A loop glutamate, ringed by antibody side chains, marks this site on the target, a DUF86 domain-containing protein from the TACK group. The binder is an antibody Fv whose heavy chain faces this acidic region while its light chain meets hydrophobic helical surfaces.

Target: MPSPGLVGRISRFKVAISRLKSIRSMGRERYFSDPFVMDSTERNFQVAIEAVLDVGSFIVARKGGPVPSKYREIGPLLVDMGVLDRADGEIVSSLAGLRNILVHSYSEVDHEILLSLLDRVEELEHVMSEMLGYMERERIDP

Starting design: VH: QVQLQQPGSELVRPGASVKLSCKASGYTITNYLLHWVKQRPGQGLEWIGNINPGRGKTNYNEKFKRKATLTVDTSSNTAYMELSSLTSEDSAVYFCTVGQFEYWGQGTSVTVSS VL: DVVMTQTPLSLPVSLGDQASISCRSSQSFLLVPWRSFIHWYLQKPGQSPKLLIYKISERASGVPDRFSGSGSGTDFTLKISRVEAEDLGVYFCSQRFINHTTFGGGTKLEIK

Here is the predicted structure of the unmutated complex.
């Protein structure tokens, strides 16, 4: 049973993914004609990615790994610990990079690229599922 | 049927400014991000920046932040780039392109006379 | 500070040859599809660039299947299985990020 804080992160992840899937189904014309859709896409990607990174960071801390000082460190650490395979760890590293851009952008994000990434939201679900499965198998107290 | 129409050439004096146009047809300009790209004679391509016409927001390559200003007039379906304080290094062909760079204008050749 | 390095700078070929053009990013872009896209273009003299390959390996509309793209990490390749006269010109790669785009320096494909 995950801790209350982790349960909240997983819940926000699921809501964000659901919203991103809804946006994906709207199509290009609706996406670009409505600034609220574009804003929602940015926000929900950020929420989903932070949830993945937060769960990953929690696993690293519970297994006694080095305290990550940057989100980019989480993916490699999870691979070294056997939580994720190399491909999934690389997804986590890319997500950390994208999150930094979404949070710290002083200018407009390229919504052509962001729209295209909506086709890959299932990869976020896969990574989260792998991390939660590891926690269950290892009896890491959420 | 997507087309991006640019003037063929501009001759300008050093120190002046020039405003280049890119008129979209075959689609509504708010449906794509629009990018500007510089190419000096015999040189490669440099990304200047882009504008999201639906949000009115821009990204600039740091190299061009103080050189280029991107705007759009959605009512005329036209994007603009203003280049300021022109020098000989600004003599180049300037392209507009959209989306995933699927459609390109023919480019405007800017010559800064010495 | 991302640099895209293309090799070779000039590639002389005979018609019918295979051609291979390399593009290397100065930064590791693990799982490029999440942060950026690699595209390839052909520019003929006096013309604007024309998109050939987008997202590493997907051919643009109307591009013959003799063109293929591949790669991962920092290393990407454009291959032409049998060069035709219409393929001559300068090839560029680009790496698109969510907030920036960088082009490679170009590779001139020419008859030898």
């Amino acid at each position: 049973m995950p801790s209350p804080g982790l349960v909240g992160r997983i819940s926000r992840f699921k809501v964000a993914i659901s919203r991103l899937k809804s946006i994906r189904s709207m199509g290009r014309e609706r996406y670009f004609s409505d600034p609220f859709v574009m804003d929602s896409t940015e926000r929900n990607f950020q929420v989903a990615i932070e949830a993945v990174l937060d769960v990953g960071s929690f696993i690293v801390a519970r297994k006694g790994g080095p305290v990550p000082s940057k989100y980019r460190e989480i993916g490699p650490l999870l691979v070294d610990m056997g939580v994720l395979d190399r491909a999934d760890g690389e997804i986590v590293s890319s997500l950390a990079g994208l999150r930094n851009i979404l949070v710290h952008s002083y200018s407009e994000v390229d919504h052509e690229i962001l729209l295209s990434l909506l086709d890959r939201v299932e990869e976020l679900e896969h990574v989260m599922s792998e991390m939660l499965g590891y926690m269950e198998r290892e009896r890491i107290d959420p | 049927q997507v087309q991006l129409q640019q003037p063929g050439s501009e001759l300008v004096r050093p120190g002046a400014s020039v405003k280049l146009s890119c008129k979209a047809s075959g689609y509504t300009i708010t449906n794509y991000l629009l990018h500007w790209v510089k190419q000096r004679p015999g040189q490669g391509l440099e990304w200047i920046g882009n504008i999201n016409p639906g949000r009115g927001k821009t990204n600039y390559n740091e190299k061009f932040k103080r050189k280029a200003t991107l705007t759009v007039d959605t009512s005329s379906n036209t994007a603009y780039m203003e280049l300021s304080s022109l020098t000989s290094e600004d003599s180049a062909v300037y392209f507009c392109t959209v989306g995933q760079f699927e459609y390109w204008g023919q480019g405007t050749s800017v010559t800064v006379s010495s | 500070d991302v640099v895209m390095t293309q090799t070779p700078l000039s590639l002389p070929v005979s018609l019918g040859d295979q051609a291979s053009i390399s593009c290397r990013s100065s930064q590791s872009f693990l799982l490029v599809p999440w942060r950026s896209f690699i595209h390839w273009y052909l520019q003929k003299p006096g013309q604007s660039p024309k998109l050939l390959i987008y997202k590493i390996s997907e051919r643009a509309s109307g591009v013959p299947d003799r063109f293929s793209g591949s790669g991962s990490g920092t290393d990407f390749t454009l291959k032409i299985s049998r060069v035709e006269a219409e393929d001559l010109g300068v090839y560029f790669c680009s790496q698109r990020f969510i907030n920036h785009t960088t082009f490679g320096g170009g590779t001139k494909l020419e008859i030898k």

All structures are computed, and every verdict on binding comes from prediction rather than measurement. Numbering is sequential along each chain. Binder residues are marked heavy or light, and unmarked residues belong to the target.

## Light 98

What does light I98R do in CDR-L3?

Result: The variant is predicted to bind far worse. Isoleucine nestles among target L98, I101, V109, I113 and L114 and shares a backbone hydrogen bond with D110. Arginine yields no reliable binding geometry, probably because this greasy patch cannot accommodate its charge.

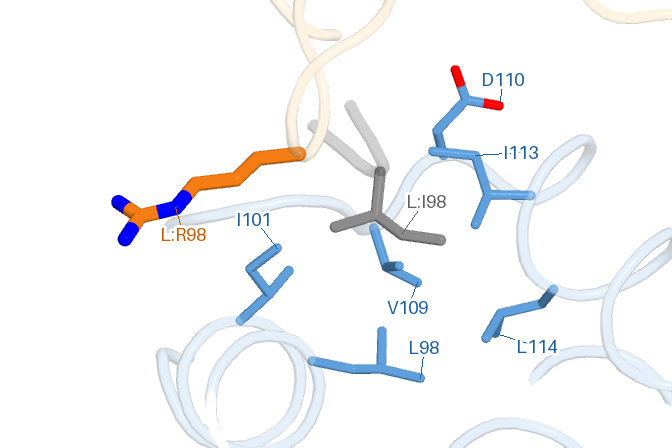
Light I98R near target I101, V109 and I113, with the old side chain gray, the new one orange and target residues blue. Each close-up shows one of several predicted models, with close polar atoms joined by dashes; a bond that most other predictions lack is treated as absent in the text.

## Heavy 100

Does shortening an amide in CDR-H3, heavy Q100N, matter?

Result: Predicted binding is about the same. Asparagine still touches target E112 and adds a hydrogen bond to it, while light W34 picks up I91. The additions bring no clear benefit, so the starting design stays.

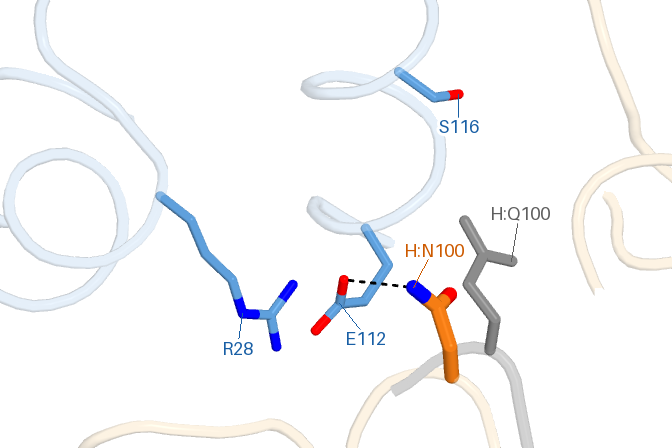
Heavy Q100N with target R28, E112 and S116.

## Light 34

How does light W34I fare in CDR-L1?

Result: It is predicted to bind worse. Tryptophan lies against target F45, S94, L95, L98, L117, R120 and L124 and hydrogen-bonds to E123. Isoleucine keeps only L117, suggesting that a smaller hydrophobic group cannot fill this pocket.

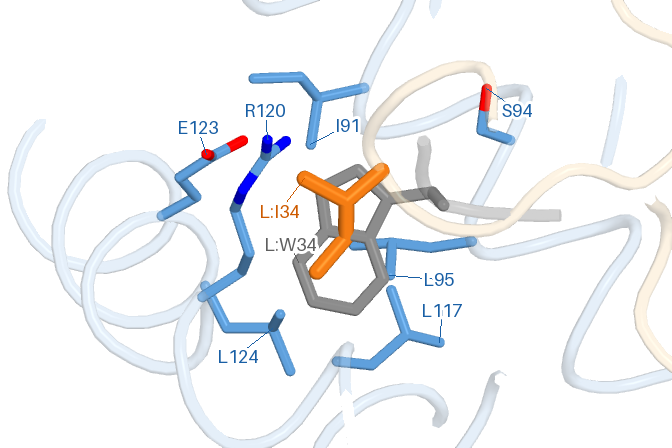
Light W34I with target L95, L117, R120 and E123.

## Light 34 again

What about a polar replacement, light W34Q?

Result: This too is predicted to bind worse. Glutamine loses the pocket contacts and merely grazes target I113, while light P33 leaves R120. Both replacements point to a need for the broad ring.

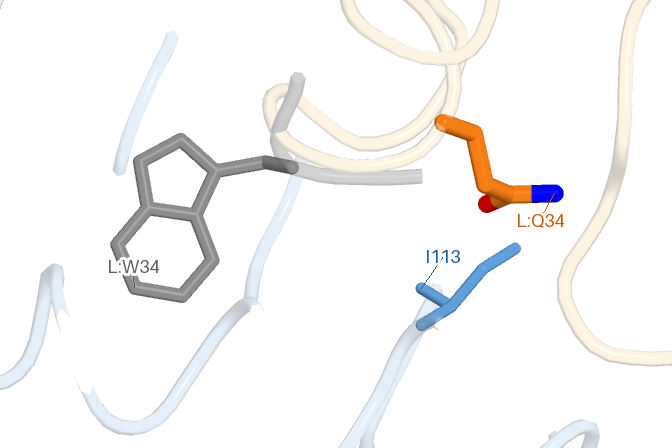
Light W34Q near target I113, with the old binder laid onto the new pose.

## Light 37

What follows from light F37D in CDR-L1?

Result: The design is predicted to bind worse. Phenylalanine rests on target I113 and S116, whereas aspartate, shorter and charged, finds no lasting partner.

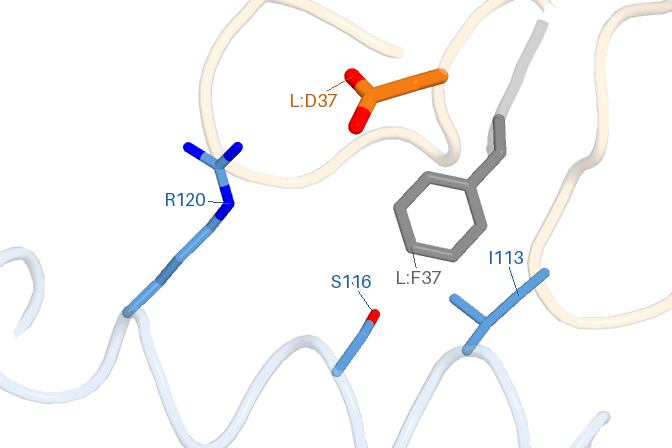
Light F37D with target I113, S116 and R120.

## Heavy 32, 52 and 100

How do heavy Y32N, N52I and Q100H, one in each heavy CDR, act together?

Result: The combination is predicted to bind far worse. The original residues touch target R28, M38 with E108, and E112 respectively, and heavy N52 hydrogen-bonds to E108. The variant cannot be placed reliably, and no single replacement can be blamed.

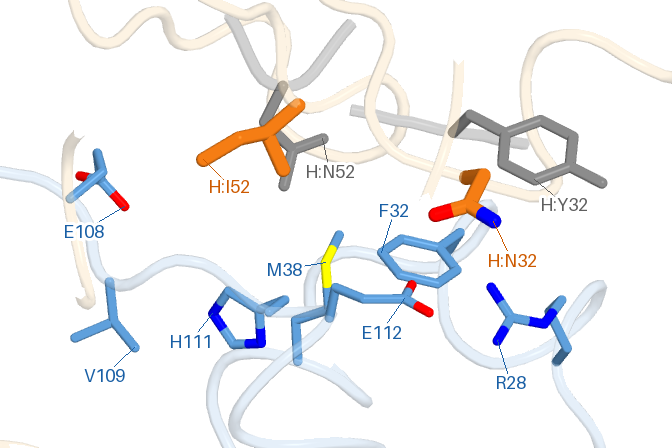
Heavy N52I and Y32N with target R28, M38 and E108.

## Heavy 33

What does heavy L33Q do in CDR-H1?

Result: It is predicted to bind better and becomes the best design so far. Leucine touches target F32 and D110. Glutamine gives up F32 but lies along D110, H111 and E112, hydrogen-bonding to the H111 backbone. That polar fit apparently outweighs the contacts lost between light P33 and R120 and between light W34 and S94.

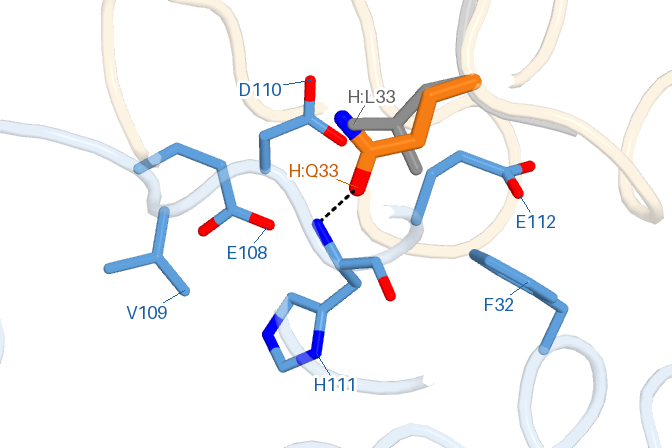
Heavy L33Q with target F32, D110, H111 and E112.

## Heavy 99

How does adding a side chain in CDR-H3, heavy G99K, turn out?

Result: The variant is predicted to bind worse. Glycine only brushes target E112, and lysine makes no stable contact despite its complementary charge. Light W34 regains S94, but light K55 loses its hydrogen bond to S116.

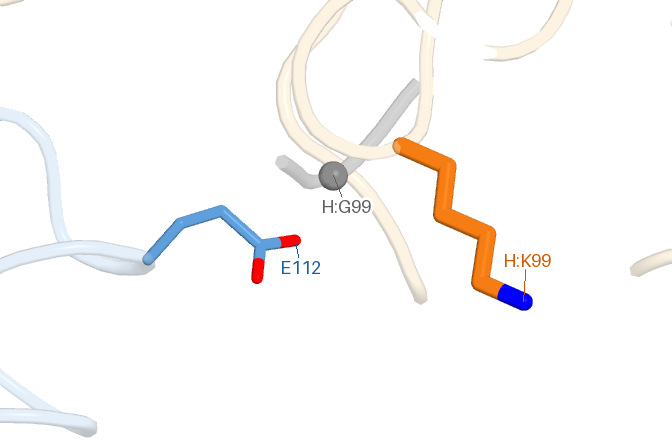
Heavy G99K with target E112.

## Light 96

Does removing a charge from CDR-L3, light R96Q, matter?

Result: Predicted binding is essentially unchanged, and arginine stays. The salt bridge to target D110 becomes a hydrogen bond and contact with I113 persists, so a neutral polar partner seems sufficient.

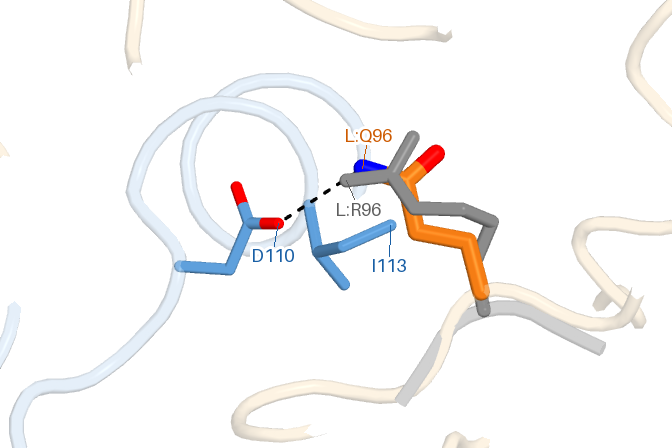
Light R96Q with target D110 and I113.

## Heavy 33, 58 and 59

What if heavy Q33F in CDR-H1 joins heavy T58I and N59K in CDR-H2?

Result: This variant is predicted to bind far worse. Phenylalanine reaches target F32 but forfeits the hydrogen bond to the H111 backbone, and lysine drops the one to the E108 backbone. Heavy 58 remains peripheral. Either lost bond could matter, but their effects cannot be separated.

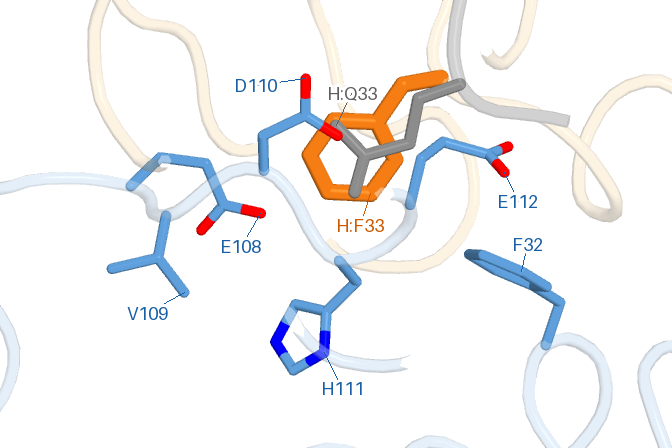
Heavy Q33F with target F32, E108, D110 and H111.

## Heavy 33 again

How does a positive charge fare here, as heavy Q33K?

Result: It is predicted to bind far worse. Glutamine's contacts with target D110, H111 and E112 give way to an uncertain placement. Despite the nearby acids, the position seems to prefer a neutral amide.

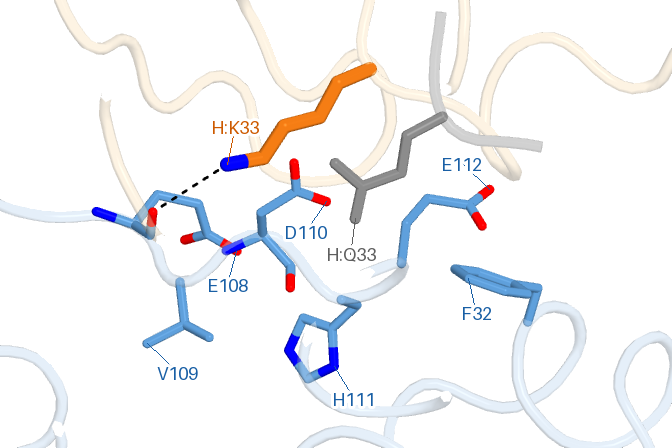
Heavy Q33K with target D110, H111 and E112.

## Heavy 55

What does heavy R55W do in CDR-H2?

Result: With tryptophan, the design is predicted to bind far worse. Arginine forms salt bridges with target D39, E42 and E108. The ring instead touches S33 and P35 and hydrogen-bonds to the S33 backbone, apparently poor compensation for leaving the acids unpaired. Heavy N52 also loses its bond to E108.

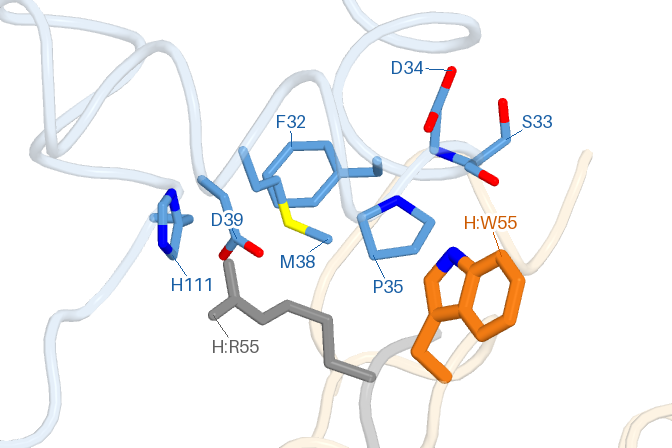
Heavy R55W with target S33, P35, M38 and D39.

## Heavy 52

What happens when an amide in CDR-H2 becomes an acid, heavy N52D?

Result: The variant is predicted to bind far worse. A hydrogen bond to target E108 is replaced by a close meeting of negative charges. Since the shape hardly changes, repulsion is the likely cause.

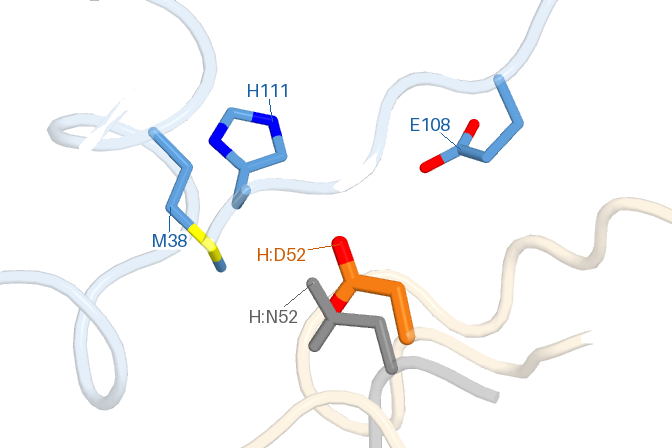
Heavy N52D with target M38, E108 and H111.

## Heavy 54

How does adding a side chain in CDR-H2, heavy G54Q, turn out?

Result: Predicted to bind better, this becomes the best design so far. Glycine scarcely reaches target P35, whereas glutamine rests on P35 and M38 and hydrogen-bonds to the S33 backbone. These gains seem to outweigh the lost bond between light K55 and S116.

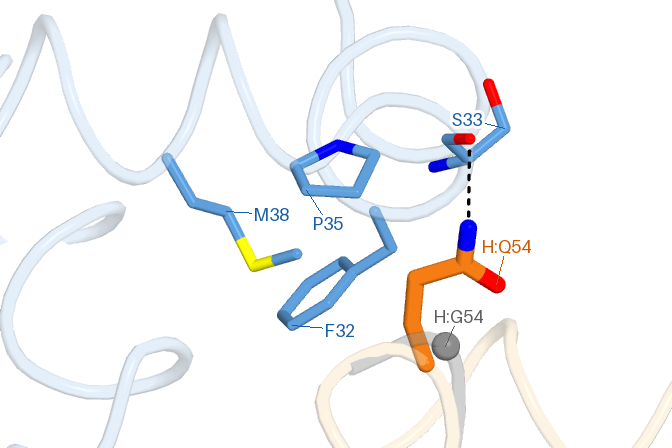
Heavy G54Q with target S33, P35 and M38.

## Heavy 55 and 100, light 33

How do heavy R55K, heavy Q100N and, in CDR-L1, light P33Q act together?

Result: The variant is predicted to bind better, and all three replacements are carried forward. Lysine preserves the salt bridges to target D39, E42 and E108, though not a hydrogen bond to H111. Heavy N100 stays against E112.

Where proline simply touched R120, light Q33 adds a side-chain hydrogen bond to it and bonds through its own backbone to S94 and R120. Light W34 also gains a backbone bond to S94. This network may explain the gain, but no variant isolates it.

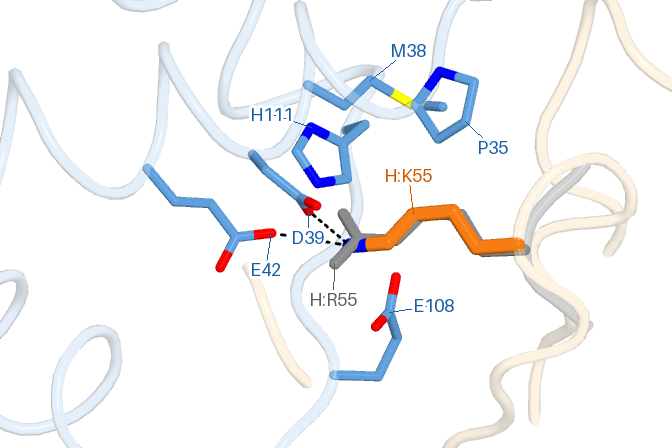
Heavy R55K with target M38, D39, E42 and E108.

## Light 97

What does light F97L do in CDR-L3?

Result: It is predicted to bind worse. Both side chains only skim target I113, and light W34 even gains a hydrogen bond to E123, so the contacts do not explain the outcome.

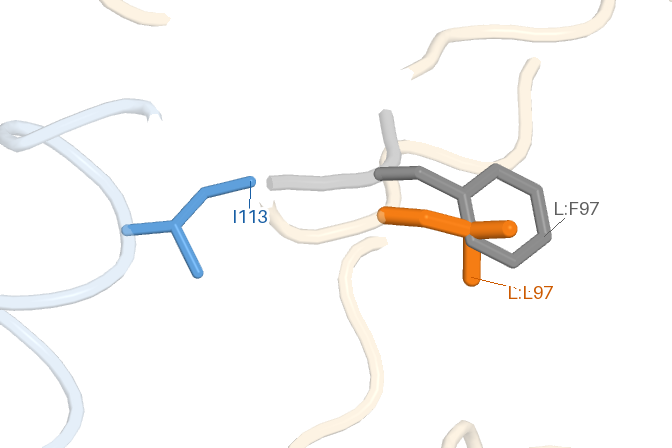
Light F97L with target I113.

## Heavy 59

How does heavy N59D fare in CDR-H2?

Result: This variant is predicted to bind far worse. Asparagine hydrogen-bonds to the backbone of target E108, but aspartate turns to S107, plausibly repelled by the glutamate. The light chain also loses contacts with S116 and R120.

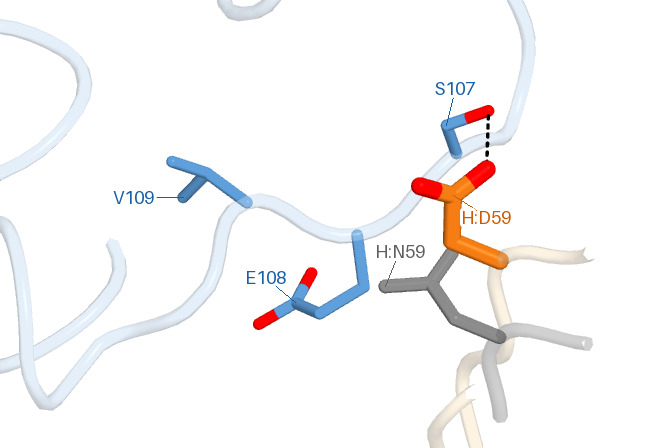
Heavy N59D with target S107, E108 and V109.

## What does this target want?

The best design overall carries heavy L33Q, G54Q, R55K and Q100N with light P33Q. It is predicted to bind far better than the start, with a confidently modelled interface.

Final design: VH: QVQLQQPGSELVRPGASVKLSCKASGYTITNYQLHWVKQRPGQGLEWIGNINPQKGKTNYNEKFKRKATLTVDTSSNTAYMELSSLTSEDSAVYFCTVGNFEYWGQGTSVTVSS VL: DVVMTQTPLSLPVSLGDQASISCRSSQSFLLVQWRSFIHWYLQKPGQSPKLLIYKISERASGVPDRFSGSGSGTDFTLKISRVEAEDLGVYFCSQRFINHTTFGGGTKLEIK

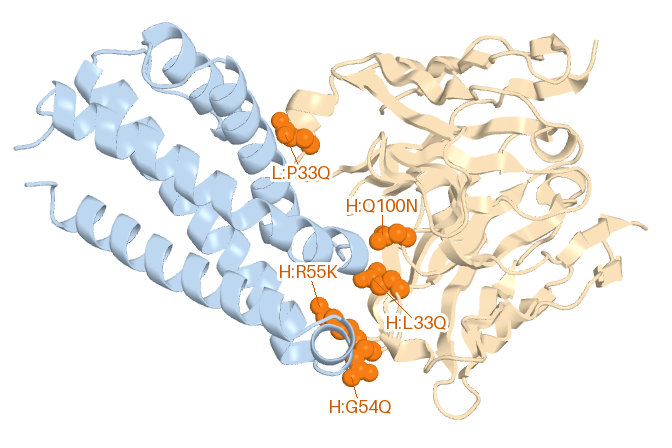
The final complex, with the target pale blue, the binder pale orange and side chains that differ from the start as orange spheres.

On the light chain, the predictions favor hydrophobic anchors: tryptophan at light 34 in the pocket around target L95 and L117, with phenylalanine at light 37 and isoleucine at light 98 against I113. Light 96 accepts arginine or glutamine opposite D110, and light 97 prefers phenylalanine to leucine.

On the heavy chain, they favor a positive charge at heavy 55 facing target D39, E42 and E108. Neutral amides suit heavy 52, beside E108, and heavy 33, 54 and 59, where they bond to the target's backbone. Light Q33, heavy K55 and heavy N100 are favored only as a set.

The predictions argue against acids near E108, shrinking or charging the hydrophobic anchors, and placing lysine at heavy 33 or 99 merely because target acids lie nearby.